# Side-chain replacements in a minibinder against a DUF59 protein

The target is a DUF59 domain-containing protein from Micrococcales.

Target sequence: MTPPRTTAEPAGDERMRQLQAARDALSYVFDPELEVDLVNLGLVYGIEHDADGTIVLTLTLTTPECPLTHRIEQDIDFHLKHVVPAYRISWVWIPRWHEGLITEEGRDMLLTAGYRVSVRKFGL

Starting binder sequence: NPPPTFEEMKERIREWFEFLVRIYERIAEIFRAEPGSEKLARKARAAEERAEKTREYFEKNFLQ

Predicted structure:
Amino acid sequence: MTPPRTTAEPAGDERMRQLQAARDALSYVFDPELEVDLVNLGLVYGIEHDADGTIVLTLTLTTPECPLTHRIEQDIDFHLKHVVPAYRISWVWIPRWHEGLITEEGRDMLLTAGYRVSVRKFGL
Amino acid sequence: NPPPTFEEMKERIREWFEFLVRIYERIAEIFRAEPGSEKLARKARAAEERAEKTREYFEKNFLQ
């Protein structure tokens, strides 16, 4: 009569799920000039919990003077605010971003979006 | 400049999802057009799968 009960997941599994959910969400956040997501551009340097359990997104940009930082932050918030209980962004400029951090998939996306100039051949 | 409204954010995000689907479909087209390459055929299939997962993610998280 009583339906089977699912066991509650351990806290460690929930933490890993939150990290994966954050990474998945960032794969749908775009640099609007390059038209490639943050993960494929290599702009995500890390995703980790801090001591308080807050997810820290360690991010960079293709240039430190990017005028699009607030737009990217808005898009991140739209994707993450209901996916994880708490997060913050740690913007870093060291090590400096370079084109070698772009993934193979990111290079494919750049080619199809009409980005023909300055794409370096690391795996293209 | 005022922050975007919720409706403006939804439209912006919807446009990015549609764009991403078109990019993956275009990648698949480009790679399928190269005859005789099994590597490119695998990349085309992967791009098709990414387009499908992108649609599913959008529907699951935005079209409830």
């Amino acid at each position: 009569m009583t339906p089977p009960r699912t066991t509650a997941e351990p806290a460690g599994d929930e933490r890993m799920r939150q990290l994966q959910a954050a990474r998945d969400a960032l794969s749908y956040v775009f640099d609007p000039e390059l038209e490639v997501d943050l993960v494929n551009l290599g702009l995500v340097y890390g995703i980790e919990h801090d001591a308080d359990g807050t997810i820290v997104l360690t991010l960079t940009l293709t240039t430190p003077e990017c005028p699009l930082t607030h737009r990217i932050e808005q898009d991140i918030d739209f994707h993450l605010k209901h996916v994880v209980p708490a997060y913050r962004i740690s913007w870093v400029w060291i090590p400096r971003w370079h084109e070698g951090l772009i993934t193979e998939e990111g290079r494919d996306m750049l080619l199809t979006a009409g980005y023909r100039v300055s794409v370096r051949k690391f795996g293209l | 400049n005022p922050p975007p409204t919720f409706e403006e954010m939804k439209e912006r995000i919807r446009e990015w999802f549609e764009f991403l689907v078109r990019i993956y479909e275009r990648i698949a087209e480009i790679f399928r057009a190269e005859p005789g390459s099994e590597k490119l055929a695998r990349k085309a299939r992967a791009a098709e799968e990414r387009a499908e997962k992108t649609r599913e993610y959008f529907e699951k998280n935005f079209l409830q």

All structures and effects reported here are computed from a model of the interface, and none is measured.

## Round 1: I13Q

I13, in the binder's first helix, packs against target D75, F78 and H79. Replacing it with glutamine is computed to be favorable, and I13Q enters the parent sequence. Q13 still packs on F78 and now hydrogen bonds to D75 and H79, while binder Y57 gains a hydrogen bond to H79. An amide probably suits these two polar neighbors better than a hydrocarbon does.

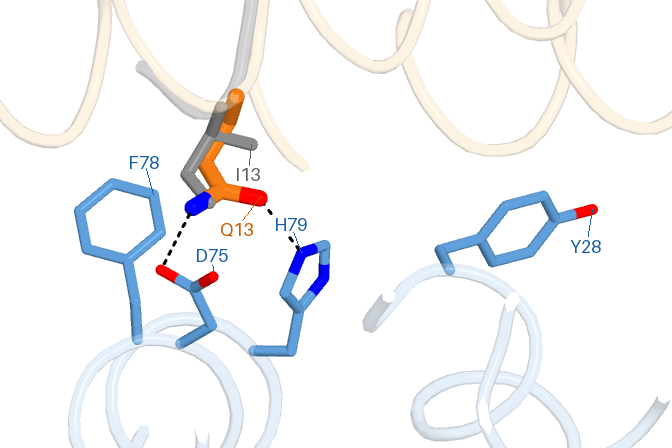
I13Q is shown with the old side chain in gray, the new one in orange, and target Y28, D75, F78 and H79 in blue. Only one of the repeated predictions is pictured each time, with dashes for its possible hydrogen bonds; the text goes by what most predictions agree on, which may be fewer bonds.

## Round 2: I30R

Farther along the first helix, I30 only grazes target T112. The change to arginine is computed to be favorable and is carried forward. R30 has no stable target contact in this model, although binder R26 gains a hydrogen bond to the T112 backbone. The benefit may be indirect, as the contacts of R30 do not explain it.

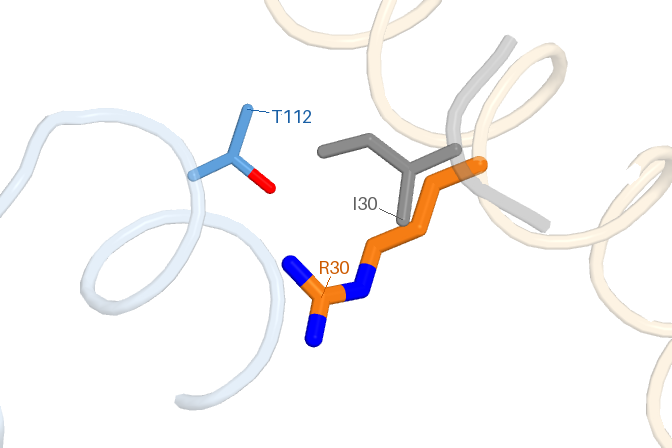
I30R is shown beside target T112.

## Round 3: R12K and K43R

Binder R12 forms a salt bridge with target D75, hydrogen bonds to Q74 and packs against the like-charged R71. K43, in the second helix, forms salt bridges with target E104 and D108. Together, the two replacements are computed to be unfavorable, so the parent sequence stands.

R43 preserves both salt bridges, whereas K12 retains only its pairing with D75. Binder P4 and K10 also lose their packing on target Q74 and F78, respectively. The losses point toward position 12, but this round cannot separate the two replacements.

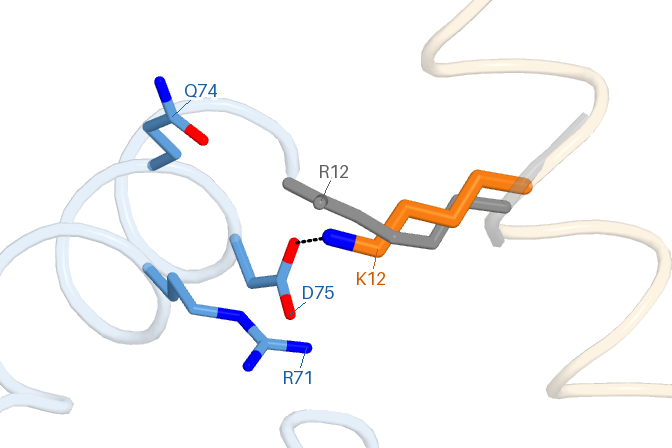
R12K is shown with target R71, Q74 and D75.

## Round 4: W16Q

W16, in the first helix, lies against the target loop residues F30, P32 and E35. Glutamine here is computed to be roughly neutral and is not adopted. Q16 hydrogen bonds to target R71, and binder F19 picks up packing on target F30. These gains may offset the loss of the large indole ring.

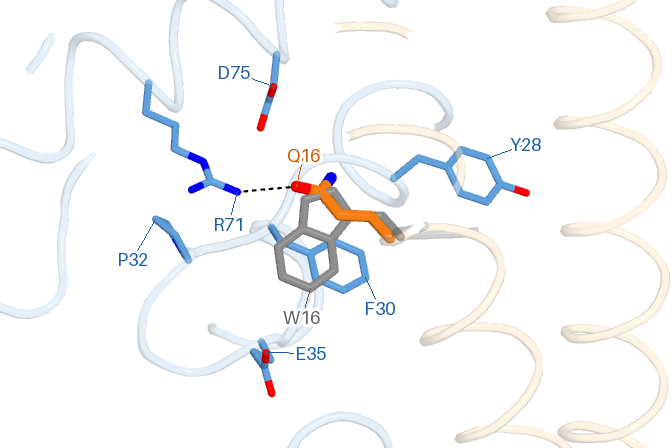
W16Q is shown among target residues including F30, P32, E35 and R71.

## Round 5: P3G

P3 sits in the binder's N-terminal loop and brushes target Q74. Its replacement by glycine is computed to make little difference, and the parent sequence keeps proline. G3 has the same marginal contact, suggesting that the interface depends little on this side chain.

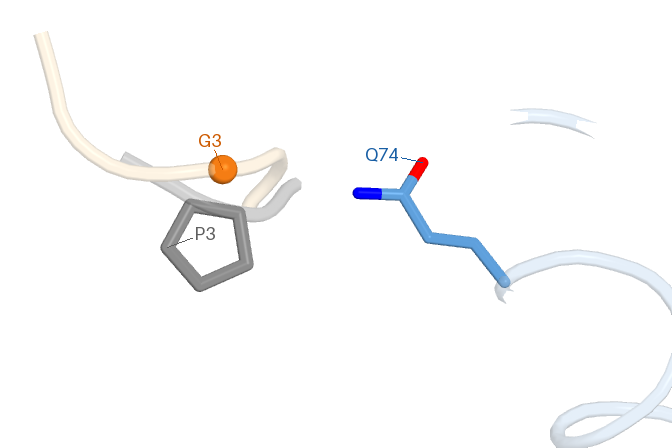
P3G is shown near target Q74.

## Round 6: K39A

K39, in the second helix, makes only a glancing contact with target E104. The computed effect of alanine is negligible, and the replacement is not retained. A39 has no persistent target contact, so the lysine probably contributes little despite the nearby acid.

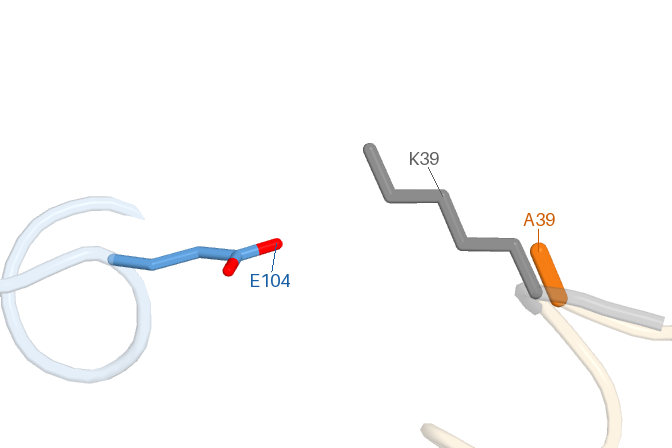
K39A is shown near target E104.

## Round 7: R12W

This round puts tryptophan in place of binder R12, which contacts target R71, Q74 and D75. The result is computed to be unfavorable, and arginine stays. W12 packs on target F30 and R71 but forms neither the Q74 hydrogen bond nor the D75 salt bridge. Aromatic packing apparently does not make up for those polar interactions.

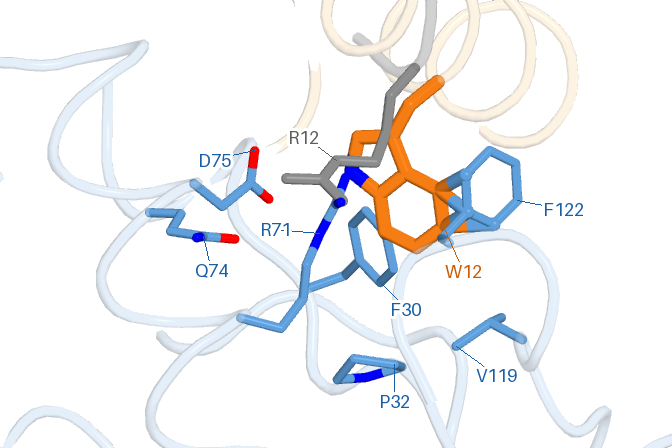
R12W is shown among target residues including F30, R71, Q74 and D75.

## Round 8: K43L

Binder K43 packs on target E104 and pairs its charge with both E104 and D108. Leucine at this position is computed to be unfavorable, leaving the parent sequence unchanged. L43 makes no lasting contact with the target. The likely cost is the loss of a positive charge facing two carboxylates.

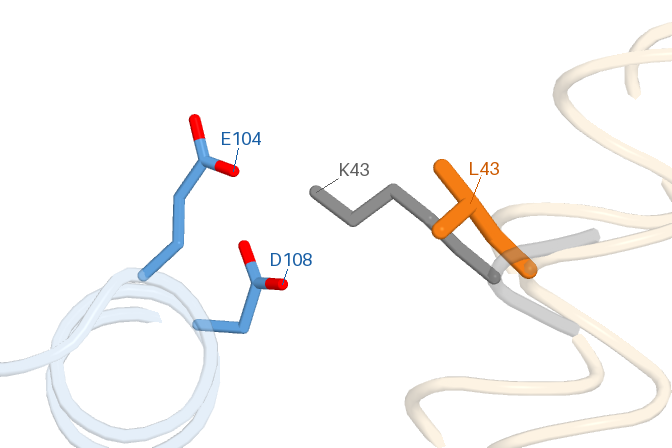
K43L is shown with target E104 and D108.

## Round 9: R12L

Leucine replaces binder R12, the partner of target Q74 and D75 and a close neighbor of R71. This replacement is computed to be unfavorable and is discarded. L12 holds no steady target contact. It removes the repulsion expected between two arginines, but losing the salt bridge and hydrogen bond appears to matter more.

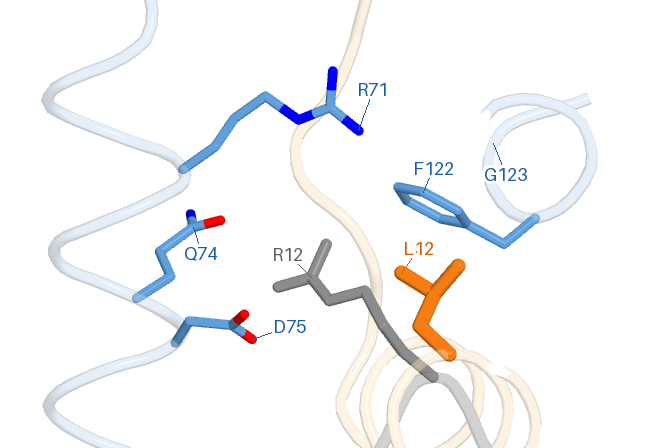
R12L is shown among target residues including R71, Q74 and D75.

## Round 10: R12D

R12D reverses the charge of the binder residue that contacts target R71, Q74 and D75. The reversal is computed to be unfavorable, so the parent sequence keeps R12. Although aspartate could in principle pair with R71, D12 engages no target residue consistently. It is probably too short, and its charge is a poor match for D75.

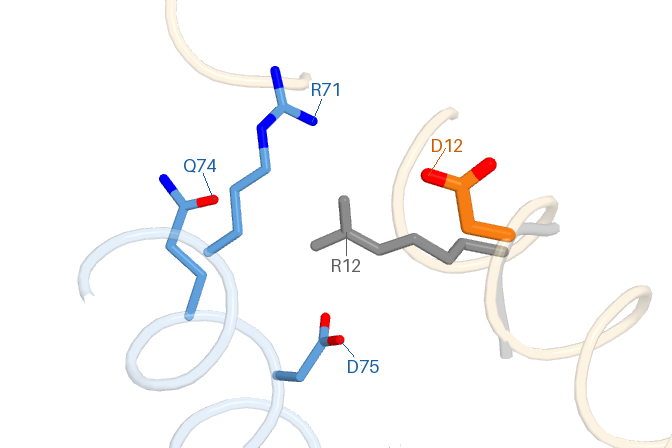
R12D is shown with target R71, Q74 and D75.

## Round 11: R12K

Here lysine alone replaces binder R12, conserving the positive charge beside target R71, Q74 and D75. On its own, R12K is computed to be unfavorable and is not kept. K12 remains near the like charge of R71, with no bond to Q74 or D75. Charge alone therefore seems insufficient, and arginine's longer reach and branched guanidinium group may be what lets it engage both partners.

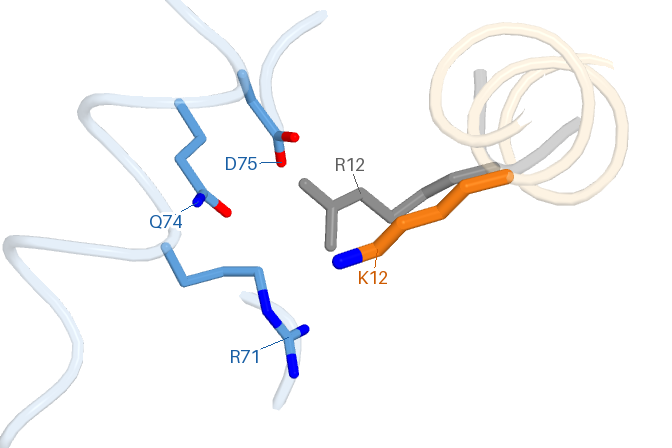
The single replacement R12K is shown with target R71, Q74 and D75.

## Round 12: K39N

Asparagine takes the place of binder K39, which lightly touches target E104. The design is computed to be about level with the parent sequence, which remains as it is. Like alanine, N39 forms no steady target contact, consistent with a position at the edge of the interface.

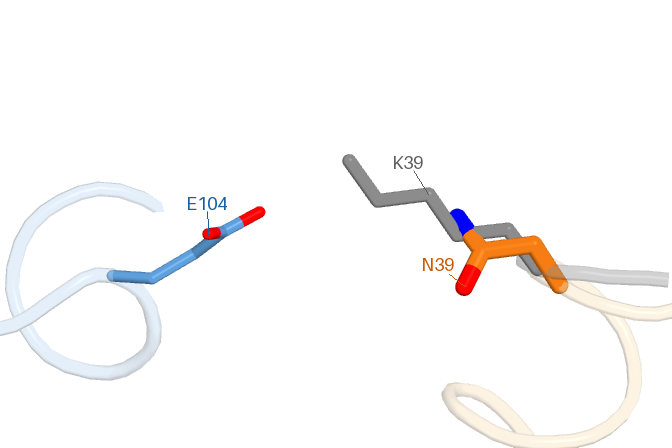
K39N is shown near target E104.

## Round 13: Q13R and W16V

Binder Q13 hydrogen bonds to target D75 and H79 and packs on F78, while W16 covers target F30, P32 and E35. The double replacement is computed to be strongly unfavorable and is dropped.

R13 makes a salt bridge with D75, hydrogen bonds to H79 and the target Y28 backbone, and still packs on F78. V16 touches only F30, on which binder F19 now packs as well. Reduced coverage of the loop or crowding by arginine could be responsible, but neither replacement is tested alone. Added polar contacts evidently do not guarantee a better prediction.

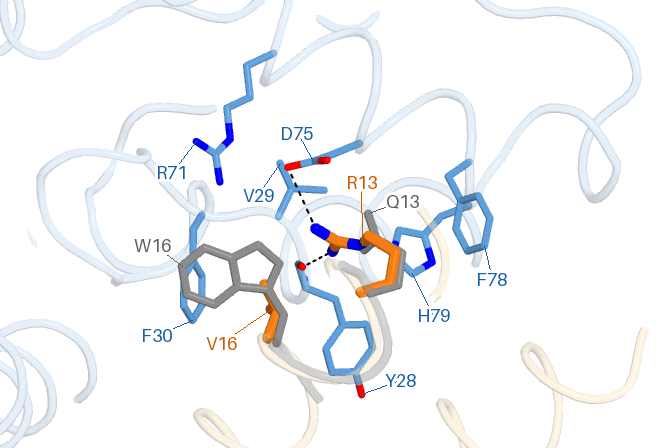
Q13R and W16V are shown among target residues including Y28, F30, D75, F78 and H79.

## Round 14: F19Y and Y24L

In the first helix, F19 packs on target E35, and Y24 packs against and hydrogen bonds to target E105. This pair of replacements is computed to be favorable, and both join the parent sequence.

Y19 packs on target F30 as well as E35. L24 scarcely reaches E105, while binder R50 gains a hydrogen bond to the target S27 backbone. Broader contact with the loop and the new backbone bond may outweigh the lost tyrosine interaction, although neither replacement can be credited separately.

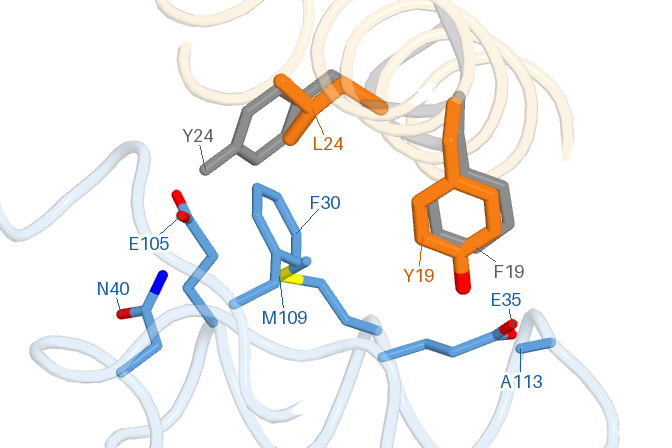
F19Y and Y24L are shown among target residues including F30, E35, E105 and M109.

## Round 15: F17L and L20N

Midway along the first helix, F17 packs on target Y28 and H79, and L20 on target Y28 and F30. Replacing both is computed to be highly unfavorable, and neither change is retained.

L17 has no stable target contact. N20 still touches F30 and hydrogen bonds to H79 and the Y28 backbone. The binder shifts on the target, so that its P4 and M9 leave Q74 and its F6 leaves F78, while its W16 and I23 find new partners. Losing both hydrophobic contacts with the Y28 ring plausibly unseats the helix.

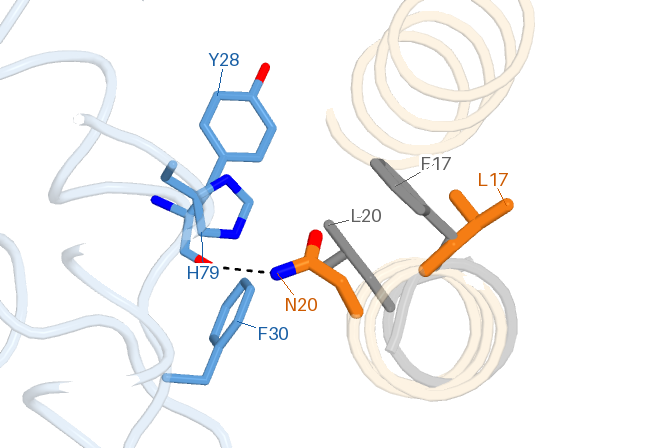
F17L and L20N are shown with target Y28, F30 and H79, with the old binder laid onto the new pose.

## Round 16: L20N

Asparagine alone now replaces binder L20, which lies against target Y28 and F30. The replacement is computed to be unfavorable, and leucine is kept. N20 packs only on F30. Binder F17 loses its contact with Y28, and K10 and R12 lose packing on target F78 and R71, respectively. A small amide probably fills this aromatic site poorly. The penalty is smaller than in round 15, suggesting that F17L adds to the cost there.

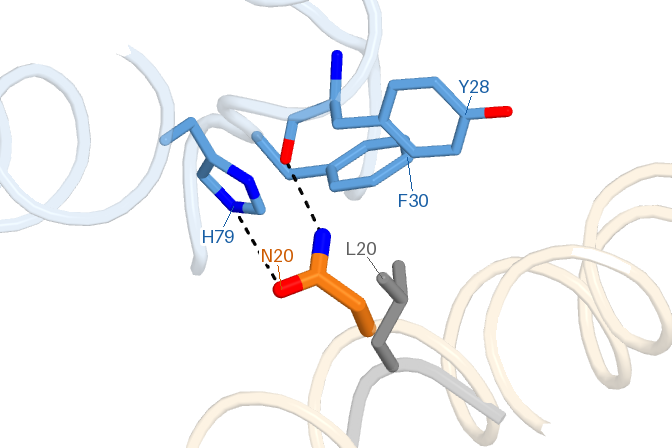
L20N is shown with target Y28, F30 and H79, with the old binder laid onto the new pose.

## The resulting design

The best design carries I13Q, F19Y, Y24L and I30R. It is computed to be far more favorable than the starting binder, and its interface is predicted with confidence.

Final binder sequence: NPPPTFEEMKERQREWFEYLVRILERIAERFRAEPGSEKLARKARAAEERAEKTREYFEKNFLQ

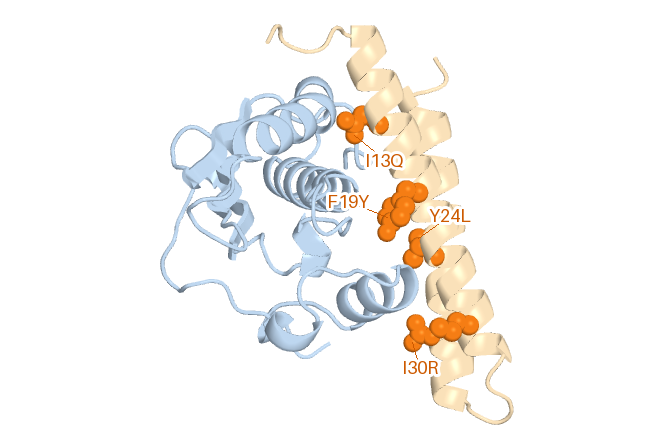
The final complex is shown with the target in pale blue, the binder in pale orange and the side chains that differ from the start as orange spheres.

## What this target wants from a binder

The predictions favor hydrophobic packing on target Y28 and F30, supplied by leucine at binder position 20 and, on Y28, by phenylalanine at 17. Around this center they favor closely matched polar groups: arginine at 12 for target Q74 and D75, glutamine at 13 for D75 and H79, and a positive side chain at 43 for E104 and D108.

Tyrosine at 19 and leucine at 24 are favored as a pair. Arginine is preferred to isoleucine at 30 and hydrogen bonds to target T112 in the final model. Position 16 accepts tryptophan or glutamine, and positions 3 and 39 tolerate the replacements tried. Binder F6, M9 and F62 on target F78, I23 and I27 on M109 and T112, and R50 on E105 also support the modelled interface but are untested.

The predictions argue against replacing binder R12, even with lysine, putting leucine at 43, or introducing asparagine at 20, especially alongside F17L. They also weigh heavily against combining arginine at 13 with valine at 16.